User: The surface to cover on this target, a DUF736 domain-containing protein from Hyphomicrobiales, is a sheet of strands rich in aromatic and basic side chains, edged by loops. The binder is a three-helix miniprotein of 65 residues.

Target sequence: MATIGSFTATDNGFTGTIKTLNLYIKAKIVRSQRTSKGAPDFRVLTGDVEIGVGWQRQALDREHAYISVKLDDPSFRAPIYATLAPAQGDDELQLIWSRTLRRQGR
Starting binder: SEEDIEELFELFLETQNEIMARADETGNDESYDEAFDEEEKRFAKEAKKRGFTKKDFDEFLRALA

Backbone model:
Amino acid sequence: MATIGSFTATDNGFTGTIKTLNLYIKAKIVRSQRTSKGAPDFRVLTGDVEIGVGWQRQALDREHAYISVKLDDPSFRAPIYATLAPAQGDDELQLIWSRTLRRQGR
Amino acid sequence: SEEDIEELFELFLETQNEIMARADETGNDESYDEAFDEEEKRFAKEAKKRGFTKKDFDEFLRALA
């Protein structure tokens, strides 16, 4: 697992940074109105460029919420999937990515 | 244990990635709701199959928060 970003809550979503070897950007996660069932709840922006979307989910215990984030841009070789979840305190969230070695058994 | 929690979190992320990639292939919004529902079911099923306890599961949920 790796923390690839750090965000704080705003009135309309979150603001923070995404940092990987190839990405070092300031980003905003802004709430958007769903237009259909399954549509994203958030857009991920850097400046005027949309680089991803997010869905708000309830954790399995139904007491906690997290955001499933997909980052995708023509410059990426493949989409980046991560989870935005509270880390500590009420005002910080971490964007968490994991590289998992493929296990046989699919 | 801490090893069990890390394994559960990695399984959660792996399951999310696989199911989300499949939803992307269909390209419609409704596939994402179905993918998230399937993710929860698959994760719970695999965790139970691997013998994780309710305590391990509760600790995992706190790690998400």
């Amino acid at each position: 697992m790796a923390t690839i970003g750090s965000f704080t809550a705003t009135d309309n979503g979150f603001t923070g940074t995404i940092k990987t070897l190839n990405l070092y950007i300031k980003a905003k996660i802004v709430r958007s109105q769903r237009t259909s069932k399954g549509a994203p709840d958030f857009r991920v922006l850097t400046g005027d460029v949309e680089i991803g979307v997010g869905w708000q989910r309830q954790a399995l215990d139904r007491e906690h919420a997290y955001i499933s984030v997909k980052l995708d841009d023509p410059s990426f070789r493949a989409p980046i999937y991560a989870t935005l979840a509270p880390a500590q305190g009420d005002d910080e969230l971490q964007l968490i990515w994991s590289r998992t070695l493929r296990r046989q058994g699919r | 244990s801490e090893e069990d929690i890390e394994e559960l979190f990695e399984l959660f992320l792996e399951t999310q990635n696989e199911i989300m990639a499949r939803a992307d292939e269909t390209g419609n919004d409704e596939s994402y709701d179905e993918a998230f529902d399937e993710e929860e079911k698959r994760f719970a099923k695999e965790a139970k199959k691997r013998g994780f306890t309710k305590k391990d599961f509760d600790e995992f949920l706190r790690a998400l928060a």

What lies between them?

Advisor: Helices 1 and 2 cover most of the sheet. Binder Phe36 sits against target Trp55, Arg57 and Ser68, while binder Asp24 and Asp37 pair with target Lys70 and Arg57. Helix 3 reaches the loop around target Leu60. All of this, structures and binding outcomes alike, is computed; nothing here has been measured.

User: Start with Glu30Asp, in helix 2. Glu30 packs against target Lys37 and shares a backbone-to-backbone hydrogen bond with it. Is the variant likely to gain or lose affinity?

Advisor: Likely neither; predicted affinity about holds, and the running best stays as it is. Asp30 only grazes Lys37. The charge is unchanged and the side chain shorter, which may be why little shifts.

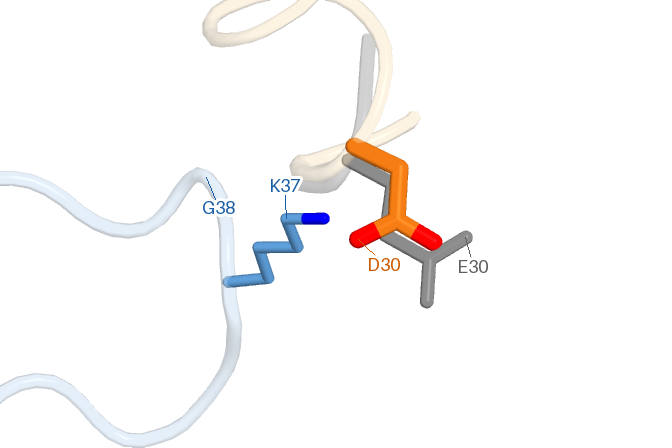
Glu30Asp in close-up, with the old side chain gray, the new one orange and target residues Lys37 and Gly38 blue. The close-ups each come from a single predicted structure, whose polar contacts are dashed; the text counts only contacts that most of the models share.

User: Next, Glu40Asp, further along helix 2, where Glu40 packs on target Leu60. Could it give the binder a tighter hold?

Advisor: No, the modelled hold stays similar, so Glu40 remains. Asp40 forms a salt bridge with target Arg57, but binder Asp33 loses its own with target Arg34, and binder Leu61 leaves Leu60. Those changes may roughly cancel.

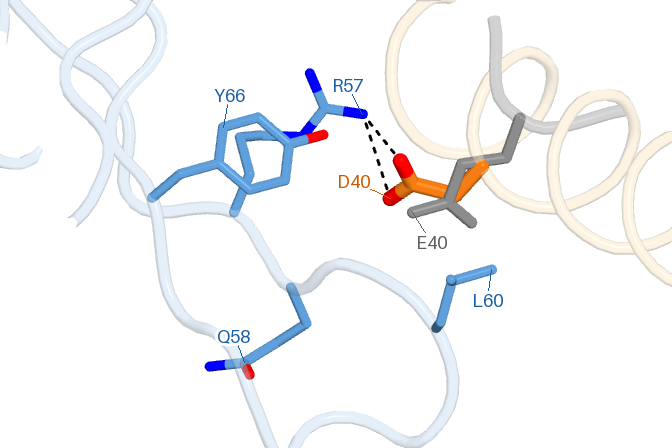
Glu40Asp beside target residues Arg57, Gln58, Leu60 and Tyr66.

User: Now Ala44Gln + Leu61Tyr. Ala44, in helix 2, has no steady target contact; Leu61, in helix 3, packs on target Leu60 and Asp61. Does the pair weaken or strengthen the grip?

Advisor: It strengthens it, by prediction, and both mutations enter the running best. Tyr61 packs on target Ala59 and Asp61, and Gln44 lightly touches Leu60. Binder Asp33 also now pairs with target Lys37 and Arg57. The larger, aromatic Tyr61 may help, but the pair was tried together, so neither mutation can claim the gain.

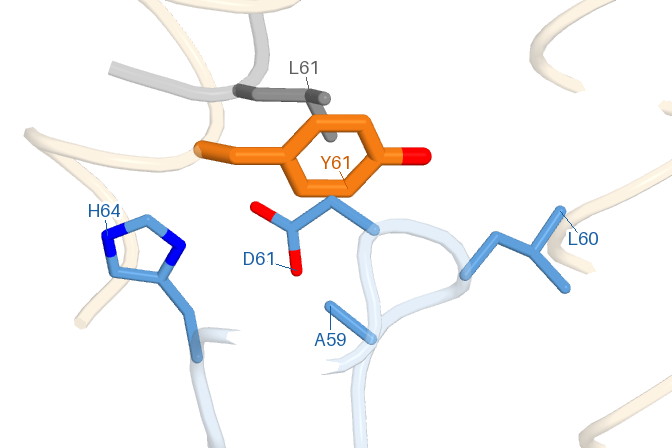
Leu61Tyr beside target residues Ala59, Leu60, Asp61 and His64.

User: Take Lys41Arg on that design. Lys41, in helix 2, only brushes target Leu60. Is affinity likely to rise or fall?

Advisor: It is predicted to rise, and Arg41 is carried forward. Yet Arg41 merely brushes Leu60 too, and the positive charge is kept. The contacts don't explain this gain.

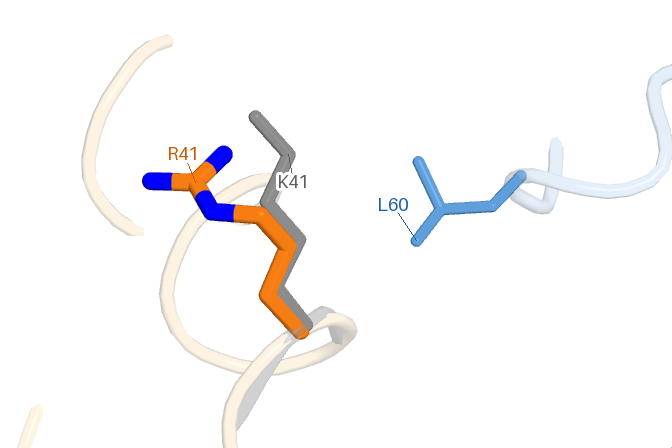
Lys41Arg beside target residue Leu60.

User: What about Glu40Gly + Arg62Lys? Glu40 now packs on target Ala59 and Leu60, with hydrogen bonds to the Leu60 backbone and to Tyr66. Arg62, in helix 3, packs on target His64. Could the pair tighten the hold?

Advisor: No, a looser hold is expected, and both mutations are dropped. Neither Gly40 nor Lys62 keeps a steady target contact. Glycine has no side chain with which to replace what Glu40 did, a likely part of the loss, though the share due to Lys62 is unknown.

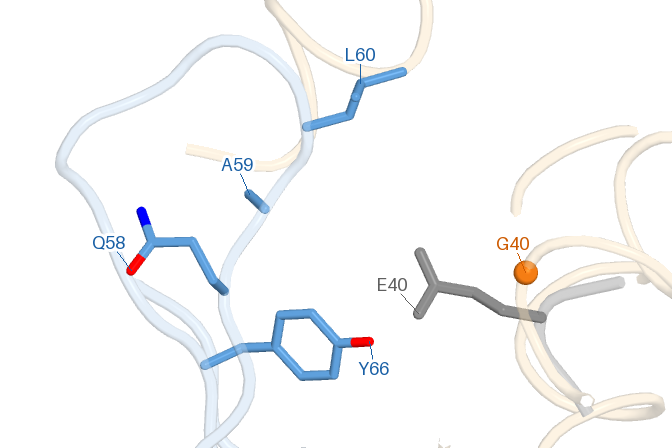
Glu40Gly beside target residues Gln58, Ala59, Leu60 and Tyr66.

User: Then Glu14Gln + Ala65Ser. Glu14, in helix 1, grazes target Ser98, Arg99 and Leu101. Ala65, at the binder's C-terminal end, packs on target His64. Is the grip weakened or strengthened?

Advisor: Strengthened, according to the model, and both are kept. Gln14 hydrogen-bonds to Ser98 and to the backbone of Arg99 and Leu101, and packs on Leu101. Binder Ser65 holds His64 and adds target Ala65. A neutral, polar side chain may suit this loop, but the two mutations aren't separated.

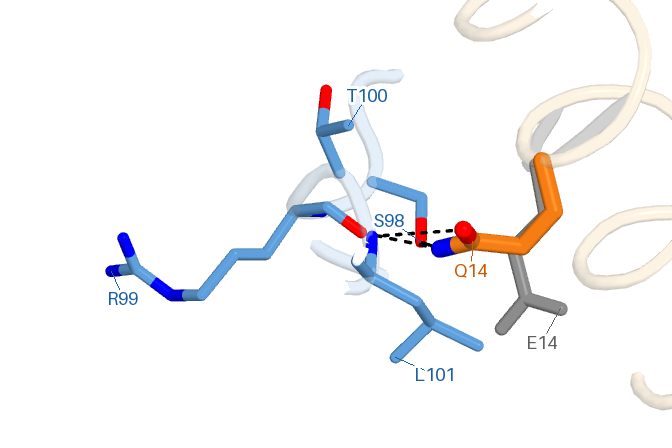
Glu14Gln beside target residues Ser98, Arg99, Thr100 and Leu101.

User: Consider Thr15Ile + Glu39Leu, in helices 1 and 2. Neither old residue has a steady target contact. Would affinity go up or down?

Advisor: Up, and by a large margin in the predictions; both join the running best. Ile15 still makes no steady contact and Leu39 just touches target Tyr66. Binder Ala21 gains target Tyr81 and Glu40 gains Tyr66, but contacts this modest don't account for so large a gain.

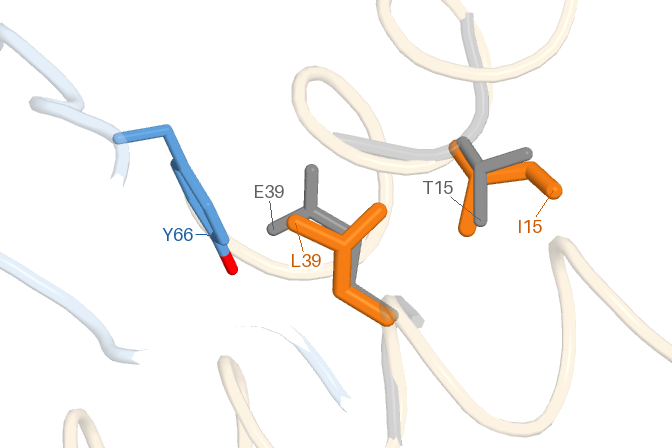
Thr15Ile and Glu39Leu, with target residue Tyr66.

User: Ser65Lys comes alone. Ser65 packs on target His64. Could lysine there hold tighter?

Advisor: No, a much looser hold is predicted, and Ser65 stays. Lys65 has no steady target contact. A long, charged side chain may fit poorly where a small one sat, though one lost contact hardly explains the size of the drop.

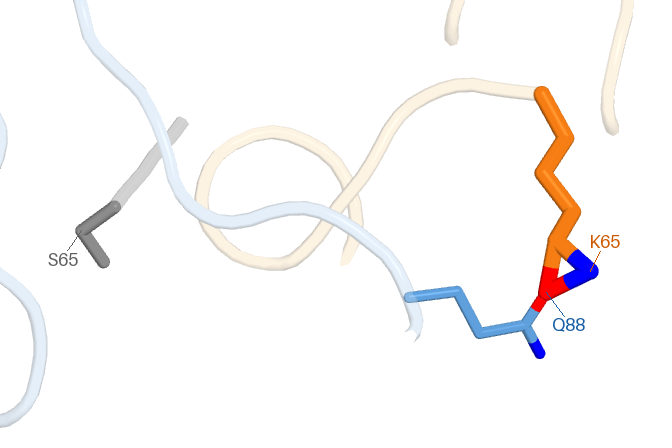
Ser65Lys, with the old binder laid onto the new pose, beside target residue Gln88.

User: Phe36Trp is mid-helix 2. Phe36 packs on target Trp55, Arg57 and Ser68. Does the larger ring weaken or strengthen the grip?

Advisor: The computed grip weakens, so Phe36 stays. Trp36 packs on the same three residues, but binder Asp33 loses its salt bridge with Arg57. The extra bulk may disturb that neighboring pair.

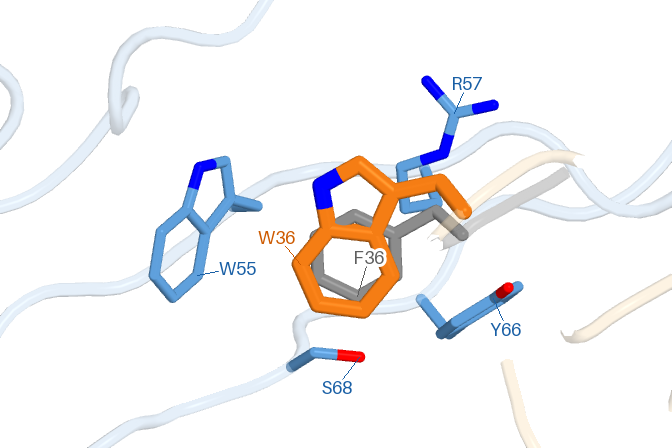
Phe36Trp beside target residues Trp55, Arg57, Tyr66 and Ser68.

User: Try Leu13Val + Asp29Thr. Leu13, in helix 1, packs on target Met1, Ile96 and Ser98. Asp29, in helix 2, hydrogen-bonds to target Ser36 and packs on Gly38 and Ala39. Gain or loss?

Advisor: A large loss of affinity is predicted, and neither is adopted. Val13 swaps Met1 for Trp97, while Thr29 trades Ser36 for the Lys37 backbone and keeps only Gly38. Binder Glu6 and Glu10 also let go of Met1. The smaller Val13 may fill the space less well, but the pair hides which mutation matters more.

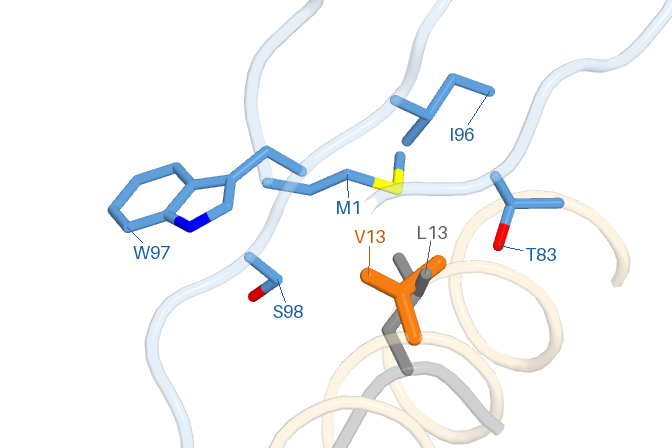
Leu13Val beside target residues Met1, Thr83, Ile96, Trp97 and Ser98.

User: And Glu10Leu + Ser65Asp? Glu10, in helix 1, hydrogen-bonds to the target's Met1 backbone and to Ser98; Ser65 packs on His64. Could this pair hold tighter?

Advisor: No, the hold is expected to be far looser, and the running best is unchanged. The modelled binder sits differently on the target, with Leu10 against Trp55 and Tyr81 and Asp65 just reaching Arg102. Leucine can't make the polar contacts of Glu10, which may contribute, but the two mutations can't be told apart.

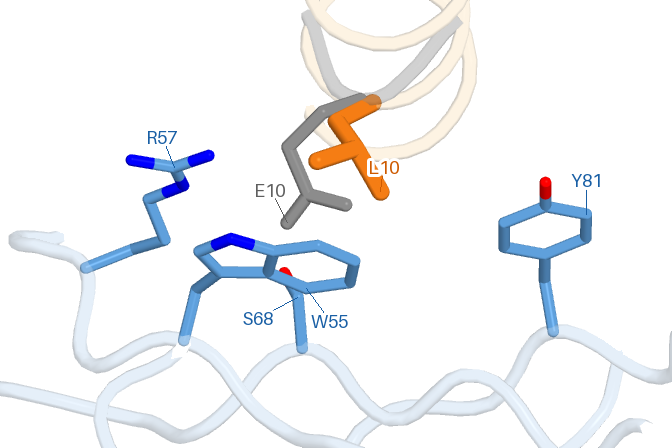
Glu10Leu, with the old binder laid onto the new pose, beside target residues Trp55, Arg57, Ser68 and Tyr81.

User: Back to position 36 with Phe36Asp, which puts a negative charge near target Arg57 in place of the ring on Trp55, Arg57 and Ser68. Weaker or stronger grip?

Advisor: Weaker, by prediction, and Phe36 stays again. Asp36 does pair with Arg57 and hydrogen-bonds to target Tyr66, but binder Asp33 and Asp37 both lose their salt bridges with Arg57. The new charge seems to replace existing pairings, at the cost of the ring's contact with Trp55.

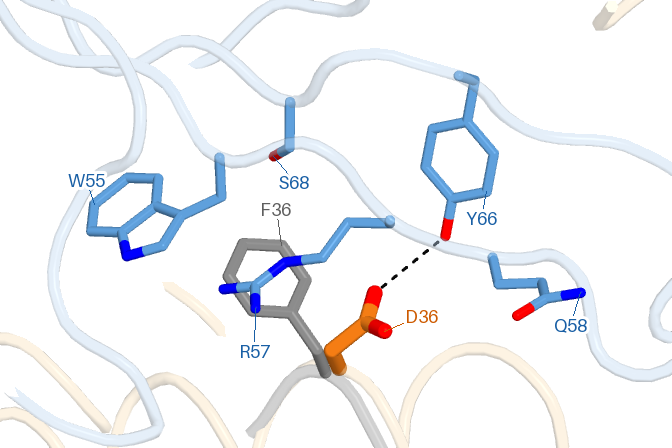
Phe36Asp beside target residues Trp55, Arg57, Gln58, Tyr66 and Ser68.

User: Next is Gln14Asn + Asp29Tyr. Gln14 has its hydrogen bonds to Ser98 and the Arg99 and Leu101 backbone; Asp29 has Ser36, Gly38 and Ala39. Is affinity likely to be gained or lost?

Advisor: Likely lost, in the model, so both old residues remain. Asn14 keeps only its packing on Leu101. Tyr29 packs on Gly38, Ala39 and target Pro40 but gives up Ser36. Asn14 is probably too short for the old hydrogen bonds, though Tyr29 may share the blame.

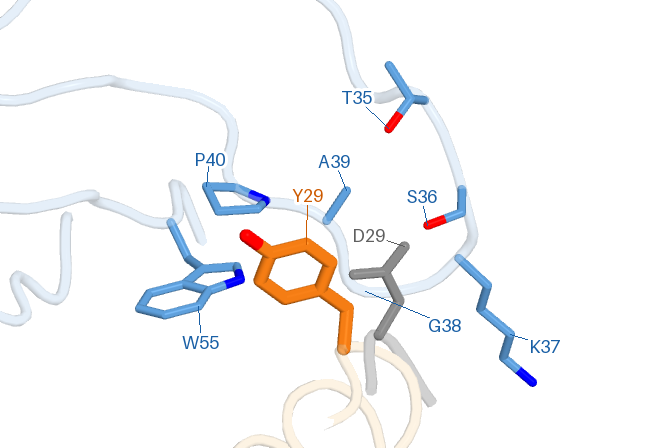
Asp29Tyr beside target residues Thr35, Ser36, Lys37, Gly38, Ala39, Pro40 and Trp55.

User: Could Arg62Gln + Ser65Asn tighten the hold? Arg62 now only skims target His64, and Ser65 packs on it.

Advisor: No, a looser hold is predicted, and neither is taken up. Gln62 and Asn65 touch His64 much as before, while binder Glu40 loses target Ala59. The contacts give no clear reason.

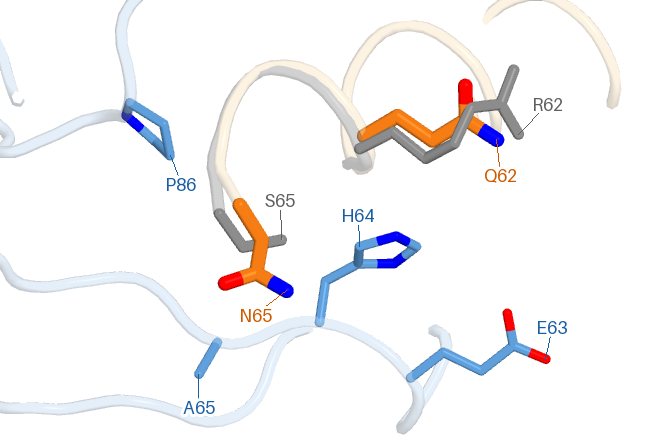
Arg62Gln and Ser65Asn beside target residues Glu63, His64, Ala65 and Pro86.

User: Now Asp37Gln + Leu64Gln. Asp37, in helix 2, forms a salt bridge with target Arg57; Leu64, near the end of helix 3, packs on target Tyr66. What happens to the grip?

Advisor: It is predicted to weaken, and both mutations are set aside. Gln37 barely meets Arg57, and Gln64 makes only glancing contacts around Tyr66 and Ala85. Losing a charge opposite Arg57 and a greasy side chain beside Tyr66 would both plausibly hurt, in unknown proportion.

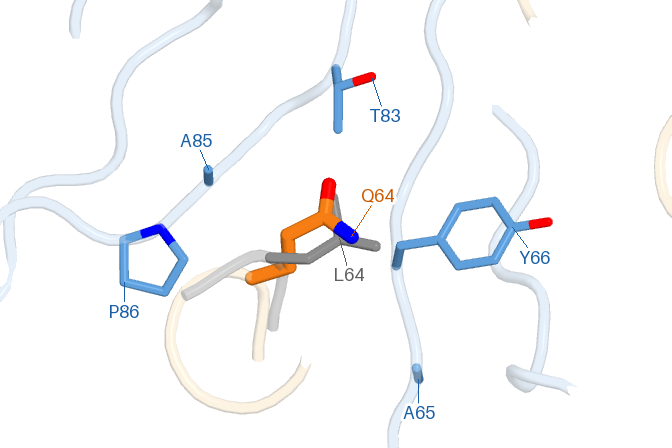
Leu64Gln beside target residues Ala65, Tyr66, Thr83, Ala85 and Pro86.

User: Asp24Tyr + Glu40Trp brings in two large aromatics. Asp24, in helix 1, has a salt bridge with target Lys70 and a hydrogen bond to Tyr81. Glu40 packs on Ala59, Leu60 and Tyr66, with hydrogen bonds to Tyr66 and the Leu60 backbone. Gain or loss?

Advisor: A large loss of affinity is predicted, and the running best stands. The model settles on no reliable placement for this variant, so its new contacts can't be read. Removing two negative charges, one of them paired with Lys70, may be part of it.

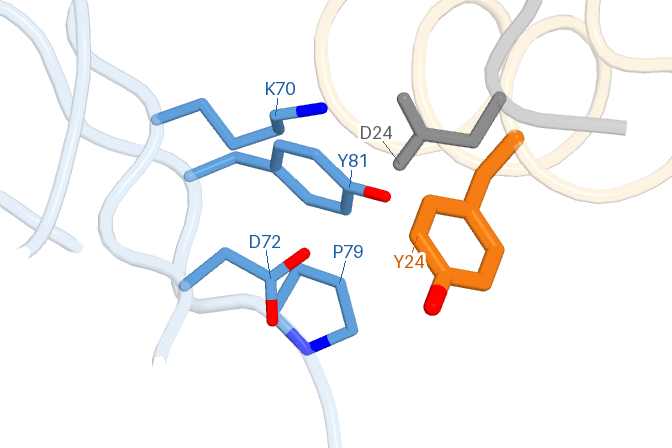
Asp24Tyr, laid onto the earlier design's pose, beside target residues Lys70, Asp72, Pro79 and Tyr81.

User: What of Asp58Lys + Leu64Ile, both in helix 3? Asp58 has no steady target contact, and Leu64 packs on Tyr66. Could they give a tighter hold?

Advisor: Yes, a tighter hold is predicted, and both are carried forward. Lys58 forms a salt bridge with target Glu63, and Ile64 packs on Tyr66 and Ala85. Binder Asp33 loses Lys37, however. Opposite charges at Lys58 and Glu63 may help, but the pair shares the credit.

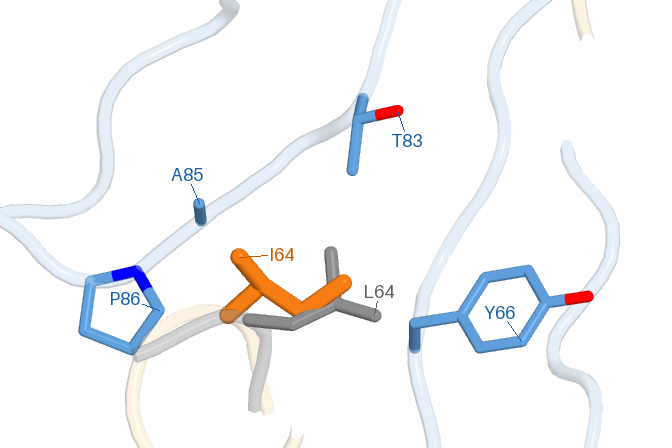
Leu64Ile beside target residues Tyr66, Thr83, Ala85 and Pro86.

User: Which design is the overall best, and what does this target want from a binder?

Advisor: The last running best is the overall best, predicted to bind far better than the start. It carries Glu14Gln, Thr15Ile, Glu39Leu, Lys41Arg, Ala44Gln, Asp58Lys, Leu61Tyr, Leu64Ile and Ala65Ser.

Final binder: SEEDIEELFELFLQIQNEIMARADETGNDESYDEAFDELERRFQKEAKKRGFTKKDFKEFYRAIS

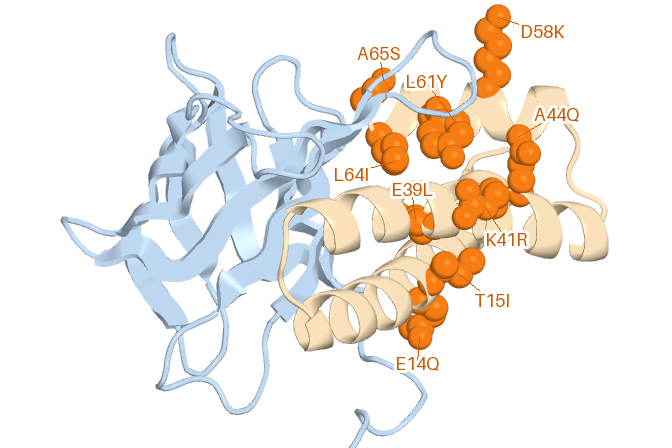
The whole final complex, with the target pale blue, the binder pale orange and the side chains that differ from the start shown as orange spheres.

At the center, the predictions favor phenylalanine at binder position 36, against target Trp55 and Arg57: tryptophan and aspartate each fared worse there on their own. Around it they favor acids facing the target's basic residues, with Asp37 and Asp33 toward Arg57 and Asp24 toward Lys70. The evidence for Asp24 and Asp37 comes only from paired mutations.

Along helix 1, Leu13 suits the greasy patch by Met1 and Ile96, while Glu10 and Gln14 serve the polar loop at Ser98 to Leu101. In helix 3, Tyr61 and a greasy residue at 64 suit the area around Ala59 and Tyr66, and Lys58 answers Glu63. These too were tested only in pairs.

At binder position 65, keep the side chain small: lysine alone was predicted to be much worse, and asparagine and aspartate sat in losing pairs. Position 40 tolerates glutamate or aspartate, but glycine and tryptophan appeared in pairs that lost. Avoid trading away the acids that face Arg57 and Lys70, or crowding Phe36. The gains with Arg41 and with Ile15 plus Leu39 are worth keeping, but the contacts don't say why they help.